Nanobody variants against a bacterial rhodanese domain-containing protein

Target sequence: MSYAGDITPEQAWAMLRDDPTATLVDVRTDAEWRFVGLPDLAGLGREVVCVEWVHSDGSPNLDFAQELTARVPAGPAVFLCRSGNRSIPAAELATAAGIAPSYNVLDGFEGHLDAQSHRGGTGWRALGLPWKQS

Starting nanobody, numbered sequentially along the chain: QVQLQESGGGLVQPGGSLRLSCAASGFTIRRYSMSWVRQAPGEGREWVSSIMAGDGSTWYADSVKGRFTIARDNVKNTLYLLMDSLKSDDTAVYYCAKAYSEGDPGYLAYWGQGTQVTVSS

All structures and effects on binding were computed, not measured, and reflect how a structure prediction model judged each interface.

The first step changed Pro105 to Ala and Tyr107 to Glu in the binder's CDR3, and the modelled interface deteriorated sharply. Pro105 had rested on target Val54, and Tyr107 on target Trp53 and Leu93. The variant could not be placed reliably. A carboxylate probably suited that hydrophobic patch poorly, although losing the rigid proline may also have mattered. The starting design remained the parent sequence.

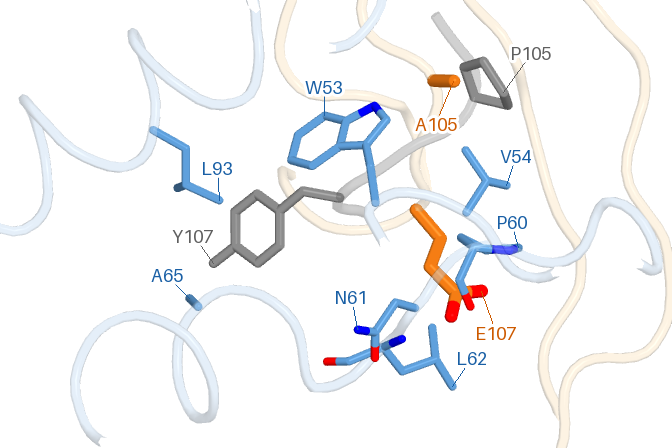
Pro105 to Ala and Tyr107 to Glu, overlaid on the parent's pose near target Trp53, Val54 and Leu93, with old side chains gray, new ones orange and target residues blue. In every panel, a dashed line is a polar contact in that particular model; the text goes by what most predictions agree on, which may be fewer bonds.

With binder Met52 to Gly in CDR2 and Ser101 to Ala in CDR3, the modelled interface improved. Position 52 made no steady target contact in either form. Ser101 had only grazed target Pro89 and Glu92, whereas alanine settled against Pro89. Elsewhere, binder Tyr107 gained contact with target Ala65, and binder Trp59 eased away from target Asp57. Both swaps entered the parent sequence.

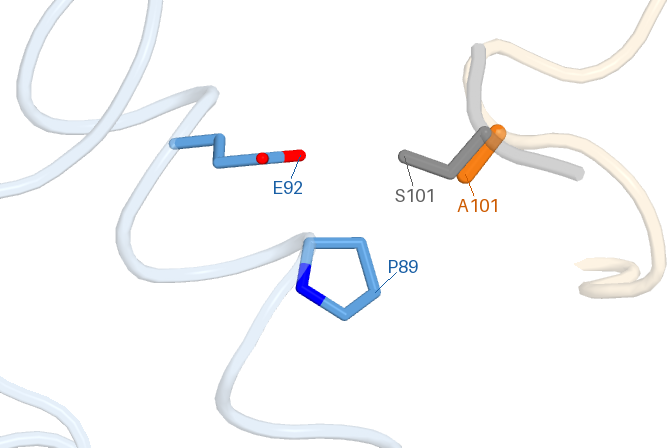
Ser101 to Ala beside target Pro89 and Glu92.

Next came Ala101 to Val and Pro105 to Met in CDR3, and the modelled interface deteriorated. Valine kept the packing against target Pro89, while methionine brushed target Val54 and Pro60, as proline had, plus Gly58. Such similar contacts did not explain the decline. Neither swap was kept.

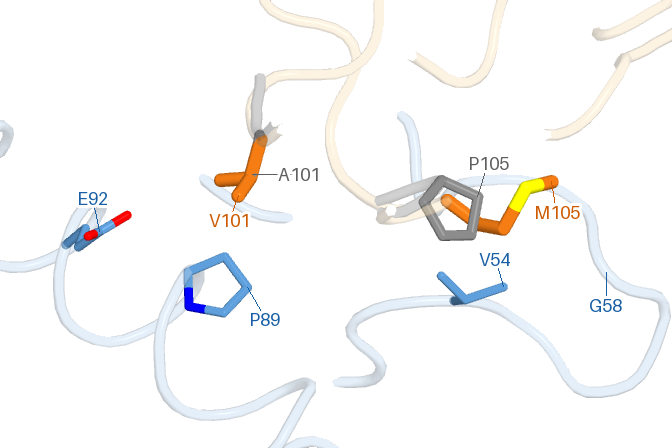
Ala101 to Val and Pro105 to Met with target Val54, Gly58, Pro89 and Glu92.

Swapping binder Tyr100 to Phe and Tyr107 to Thr, both in CDR3, made the modelled interface deteriorate greatly. In the parent sequence, Tyr100 lay against target Glu92, and Tyr107 against target Trp53, Ala65 and Leu93. The variant had no dependable pose and was dropped. Threonine may have been too short to cover that patch, but this step did not separate the swaps.

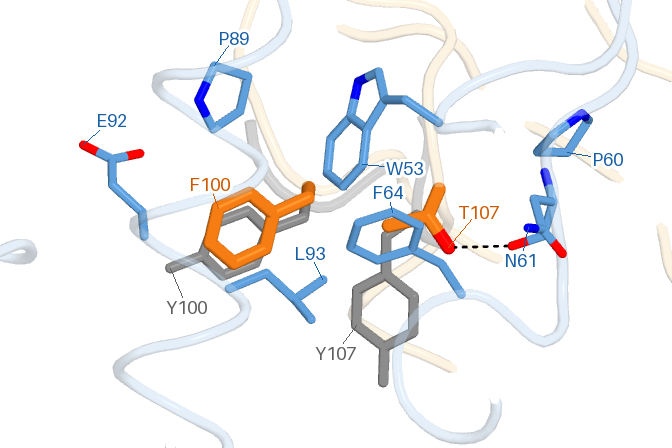
Tyr100 to Phe and Tyr107 to Thr near target Trp53, Glu92 and Leu93.

Binder Gly106 to Leu was then paired with Tyr107 to Leu. The modelled interface deteriorated severely, and the parent sequence stood. Gly106 had lightly touched target Trp53, Val54 and Pro60, next to the patch under binder Tyr107. With no trustworthy placement to inspect, crowding at 106 and loss of the ring at 107 were both plausible causes.

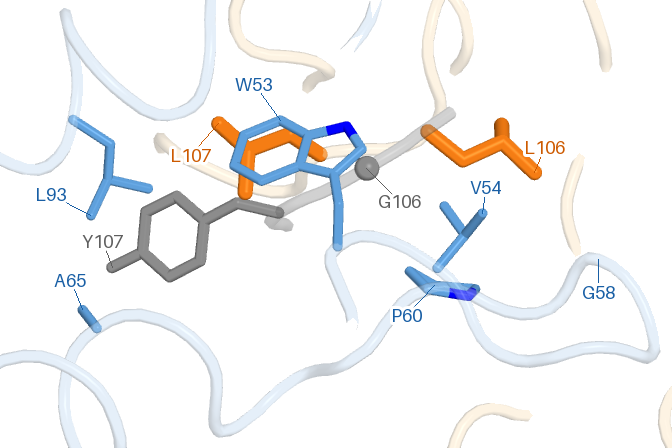
Gly106 to Leu and Tyr107 to Leu among target Trp53, Val54, Pro60 and Leu93.

After a single CDR2 swap, Ser50 to Phe, the modelled interface deteriorated markedly. The small serine had just reached target Pro60, so a phenyl ring may have found no room there. The variant lacked a settled binding position and was discarded.

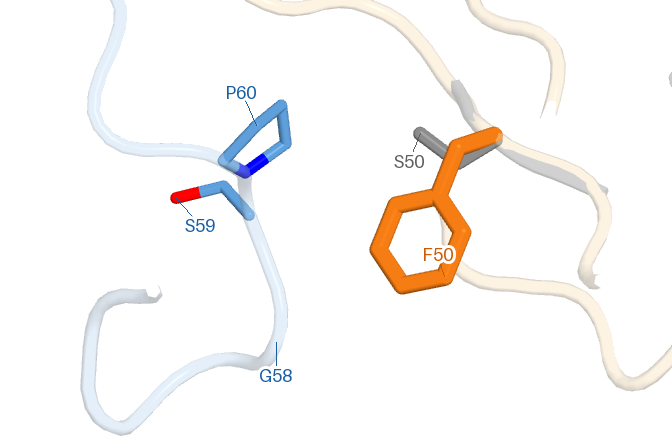
Ser50 to Phe, overlaid on the parent's pose beside target Gly58, Ser59 and Pro60.

When binder Tyr100 was changed to Lys, the modelled interface deteriorated steeply. Tyrosine had packed against target Glu92, and although lysine might in principle form a salt bridge there, no convincing complex emerged. The position appeared to need a broad ring more than an opposite charge. Tyrosine stayed.

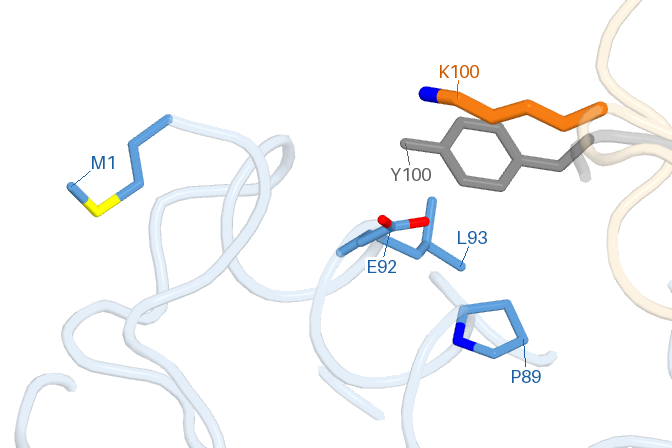
Tyr100 to Lys near target Pro89, Glu92 and Leu93.

The next step combined Trp59 to Gln in CDR2 with Gly106 to Val in CDR3, and the modelled interface deteriorated heavily. Both original residues had made only glancing contacts, Trp59 with target Asp57 and Gly106 with target Trp53, Val54 and Pro60. The variant's placement was uncertain and it was set aside. Light contact evidently did not guarantee freedom to change.

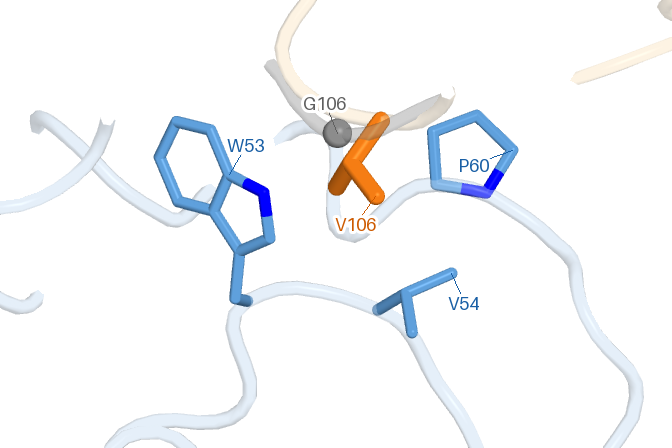
Gly106 to Val beside target Trp53, Val54 and Pro60.

Binder Tyr107 to Leu, made alone, caused a large deterioration in the modelled interface. No reliable arrangement replaced the tyrosine's packing against target Trp53, Ala65 and Leu93. Hydrophobicity alone seemed insufficient, and the reach or flat face of tyrosine probably mattered. The parent sequence was unchanged.

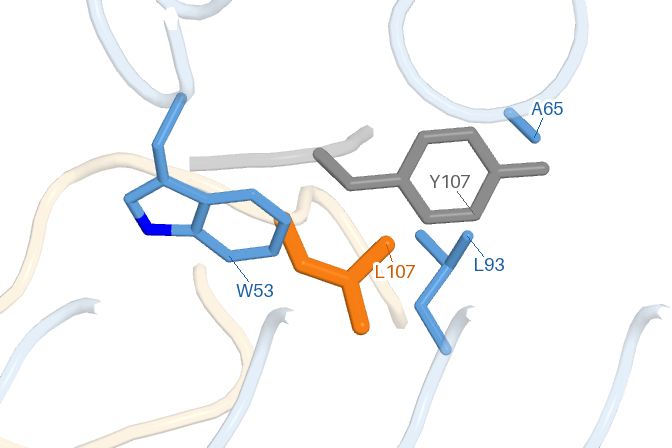
Tyr107 to Leu with target Trp53, Ala65 and Leu93.

With Tyr100 to Leu and Gly106 to Val in CDR3, the modelled interface deteriorated sharply. The pair removed the ring lying on target Glu92 and added a branched side chain close to target Trp53, Val54 and Pro60. Either could explain why no clear pose formed, and neither was carried forward.

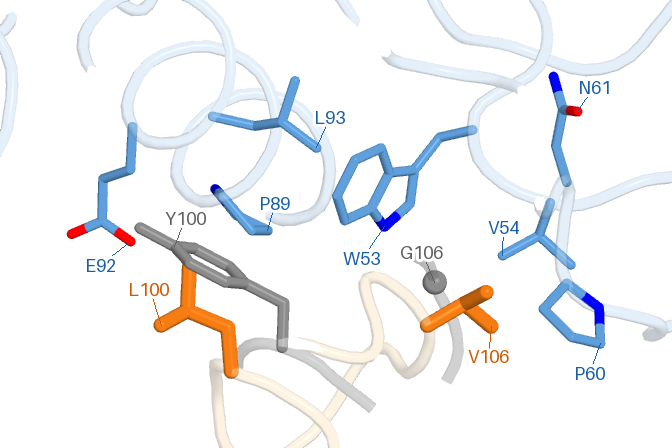
Tyr100 to Leu and Gly106 to Val near target Trp53, Val54, Pro60 and Glu92.

Returning binder Ala101 to Ser left the modelled interface essentially unchanged. Packing against target Pro89 gave way to faint contact with Pro89 and Glu92, while binder Tyr100 picked up target Leu93. This suggested that the earlier gain owed more to Met52 to Gly, despite that position's lack of contacts. The parent sequence kept alanine.

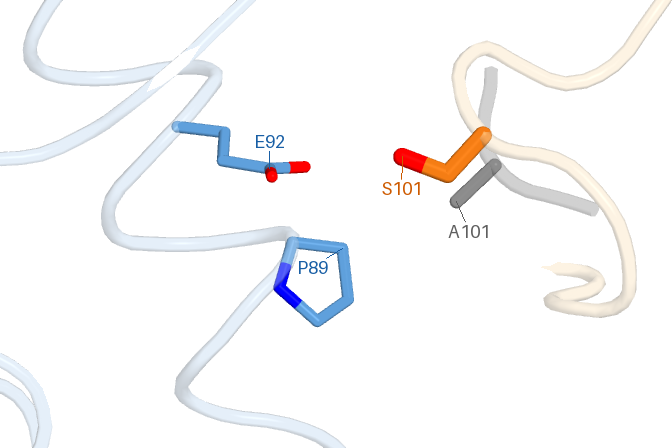
Ala101 to Ser beside target Pro89 and Glu92.

Binder Gly106 to Phe followed, and the modelled interface deteriorated greatly. Glycine had skimmed target Trp53, Val54 and Pro60, whereas the variant could not be positioned with confidence. The ring may not have fitted, or the loop may have needed a backbone shape that glycine adopts easily. Glycine was retained.

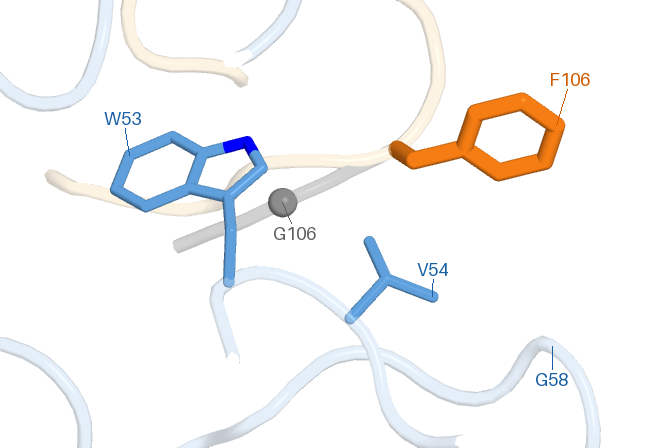
Gly106 to Phe near target Trp53, Val54 and Gly58.

Ile29 to Phe in CDR1 and Tyr100 to Phe in CDR3 were made together, and the modelled interface improved. Residue 29 had no lasting target contact before or after. Phe100 held target Glu92 and added Leu93, a plausible partner for a ring without a hydroxyl. Binder Tyr107 gained target Phe64, but binder Ala101 lost target Pro89, and binder Asp104 lost its hydrogen bond and packing with target Trp53. Neither swap could be credited alone, and both joined the parent sequence. The result also pointed to threonine at 107 as the likelier problem in the earlier pairing with Phe100.

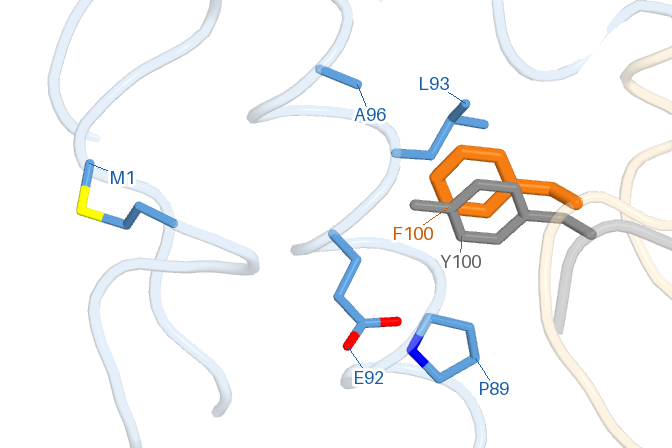
Tyr100 to Phe with target Pro89, Glu92, Leu93 and Ala96.

Changing Gly52 to Ser in CDR2 improved the modelled interface. Like glycine, serine made no steady contact with the target. However, binder Trp59 now lay against target Gly58 and hydrogen-bonded to its backbone, and binder Asp104 recovered its hydrogen bond to target Trp53, while binder Tyr107 lost target Phe64. Serine may have acted indirectly by steadying CDR2. This variant became the parent sequence.

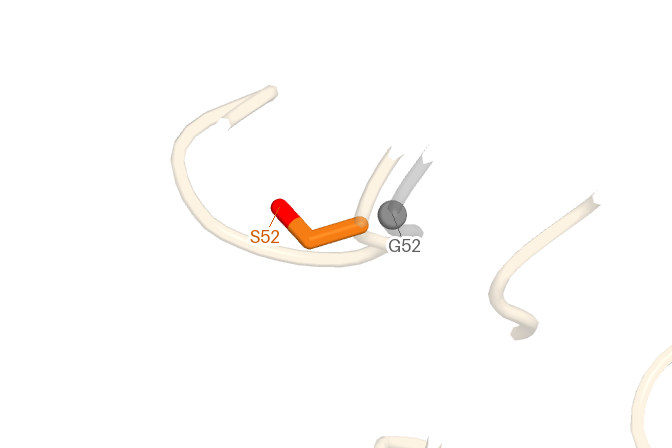
Gly52 to Ser, with no target residue near enough to be drawn.

Under binder Trp59 to Asn and Tyr107 to Val, the modelled interface deteriorated substantially. Asn59 hydrogen-bonded to the backbone of target Asp57 in place of tryptophan's contacts with Gly58. Val107 kept target Trp53 and Leu93 and traded Ala65 for Phe64. Target Pro89 gained binder Phe100 and Ala101 as neighbours but lost Asp104. The smaller side chains still reached the target, yet probably buried less surface than the aromatics. Both swaps were dropped.

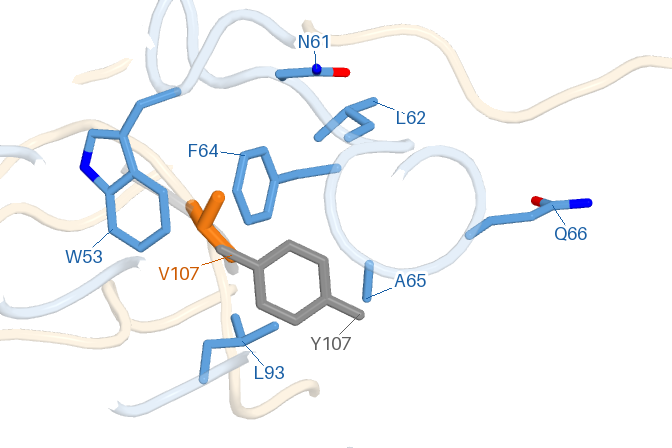
Tyr107 to Val among target Trp53, Phe64, Ala65 and Leu93.

Phe100 to Thr came with Asp104 to Asn in CDR3, and the modelled interface deteriorated severely. Phe100 had covered target Glu92 and Leu93, while Asp104 had hydrogen-bonded to target Trp53 and pressed against it and Pro89. The variant gave no credible pose, possibly through loss of the ring, the charge or both, and was not kept.

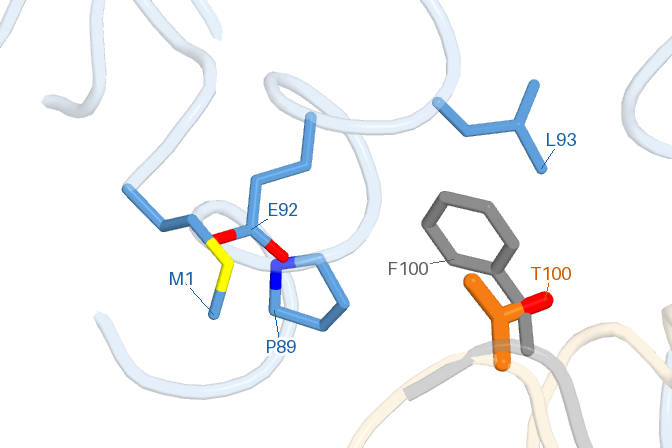
Phe100 to Thr near target Pro89, Glu92 and Leu93.

The best design carried Ile29 to Phe, Met52 to Ser, Tyr100 to Phe and Ser101 to Ala. Its modelled interface was confidently predicted and greatly improved over the start.

Final sequence: QVQLQESGGGLVQPGGSLRLSCAASGFTFRRYSMSWVRQAPGEGREWVSSISAGDGSTWYADSVKGRFTIARDNVKNTLYLLMDSLKSDDTAVYYCAKAFAEGDPGYLAYWGQGTQVTVSS

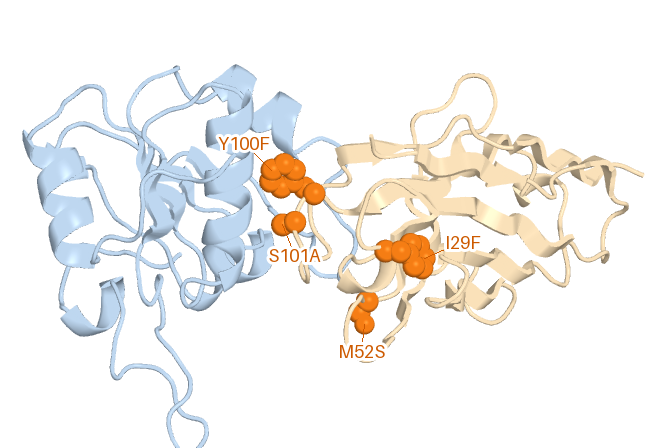
The whole final complex, with the target pale blue, the binder pale orange and side chains that differ from the start as orange spheres.

The predictions favored a binder with two aromatic rings in CDR3: Phe100 against target Glu92 and Leu93, and Tyr107 across target Trp53, Ala65 and Leu93. Binder Asp104 supplied a hydrogen bond to target Trp53, and binder Trp59 one to the backbone of target Gly58, though neither was swapped alone. Unvaried binder residues completed the interface, with Val37, Arg45, Leu108 and Trp111 around target Leu62, Trp47 on target Ser59 and Pro60, and Leu108 also on Pro60.

Around these anchors, the predictions favored small binder residues: glycine at 106, serine at 50 and 52, and alanine or serine at 101. They also supported keeping Pro105 and taking Phe29 together with Phe100. They weighed against bulk at 50 or 106 and against every non-aromatic replacement tried at 100 or 107, even a hydrophobic one or one offering a complementary charge.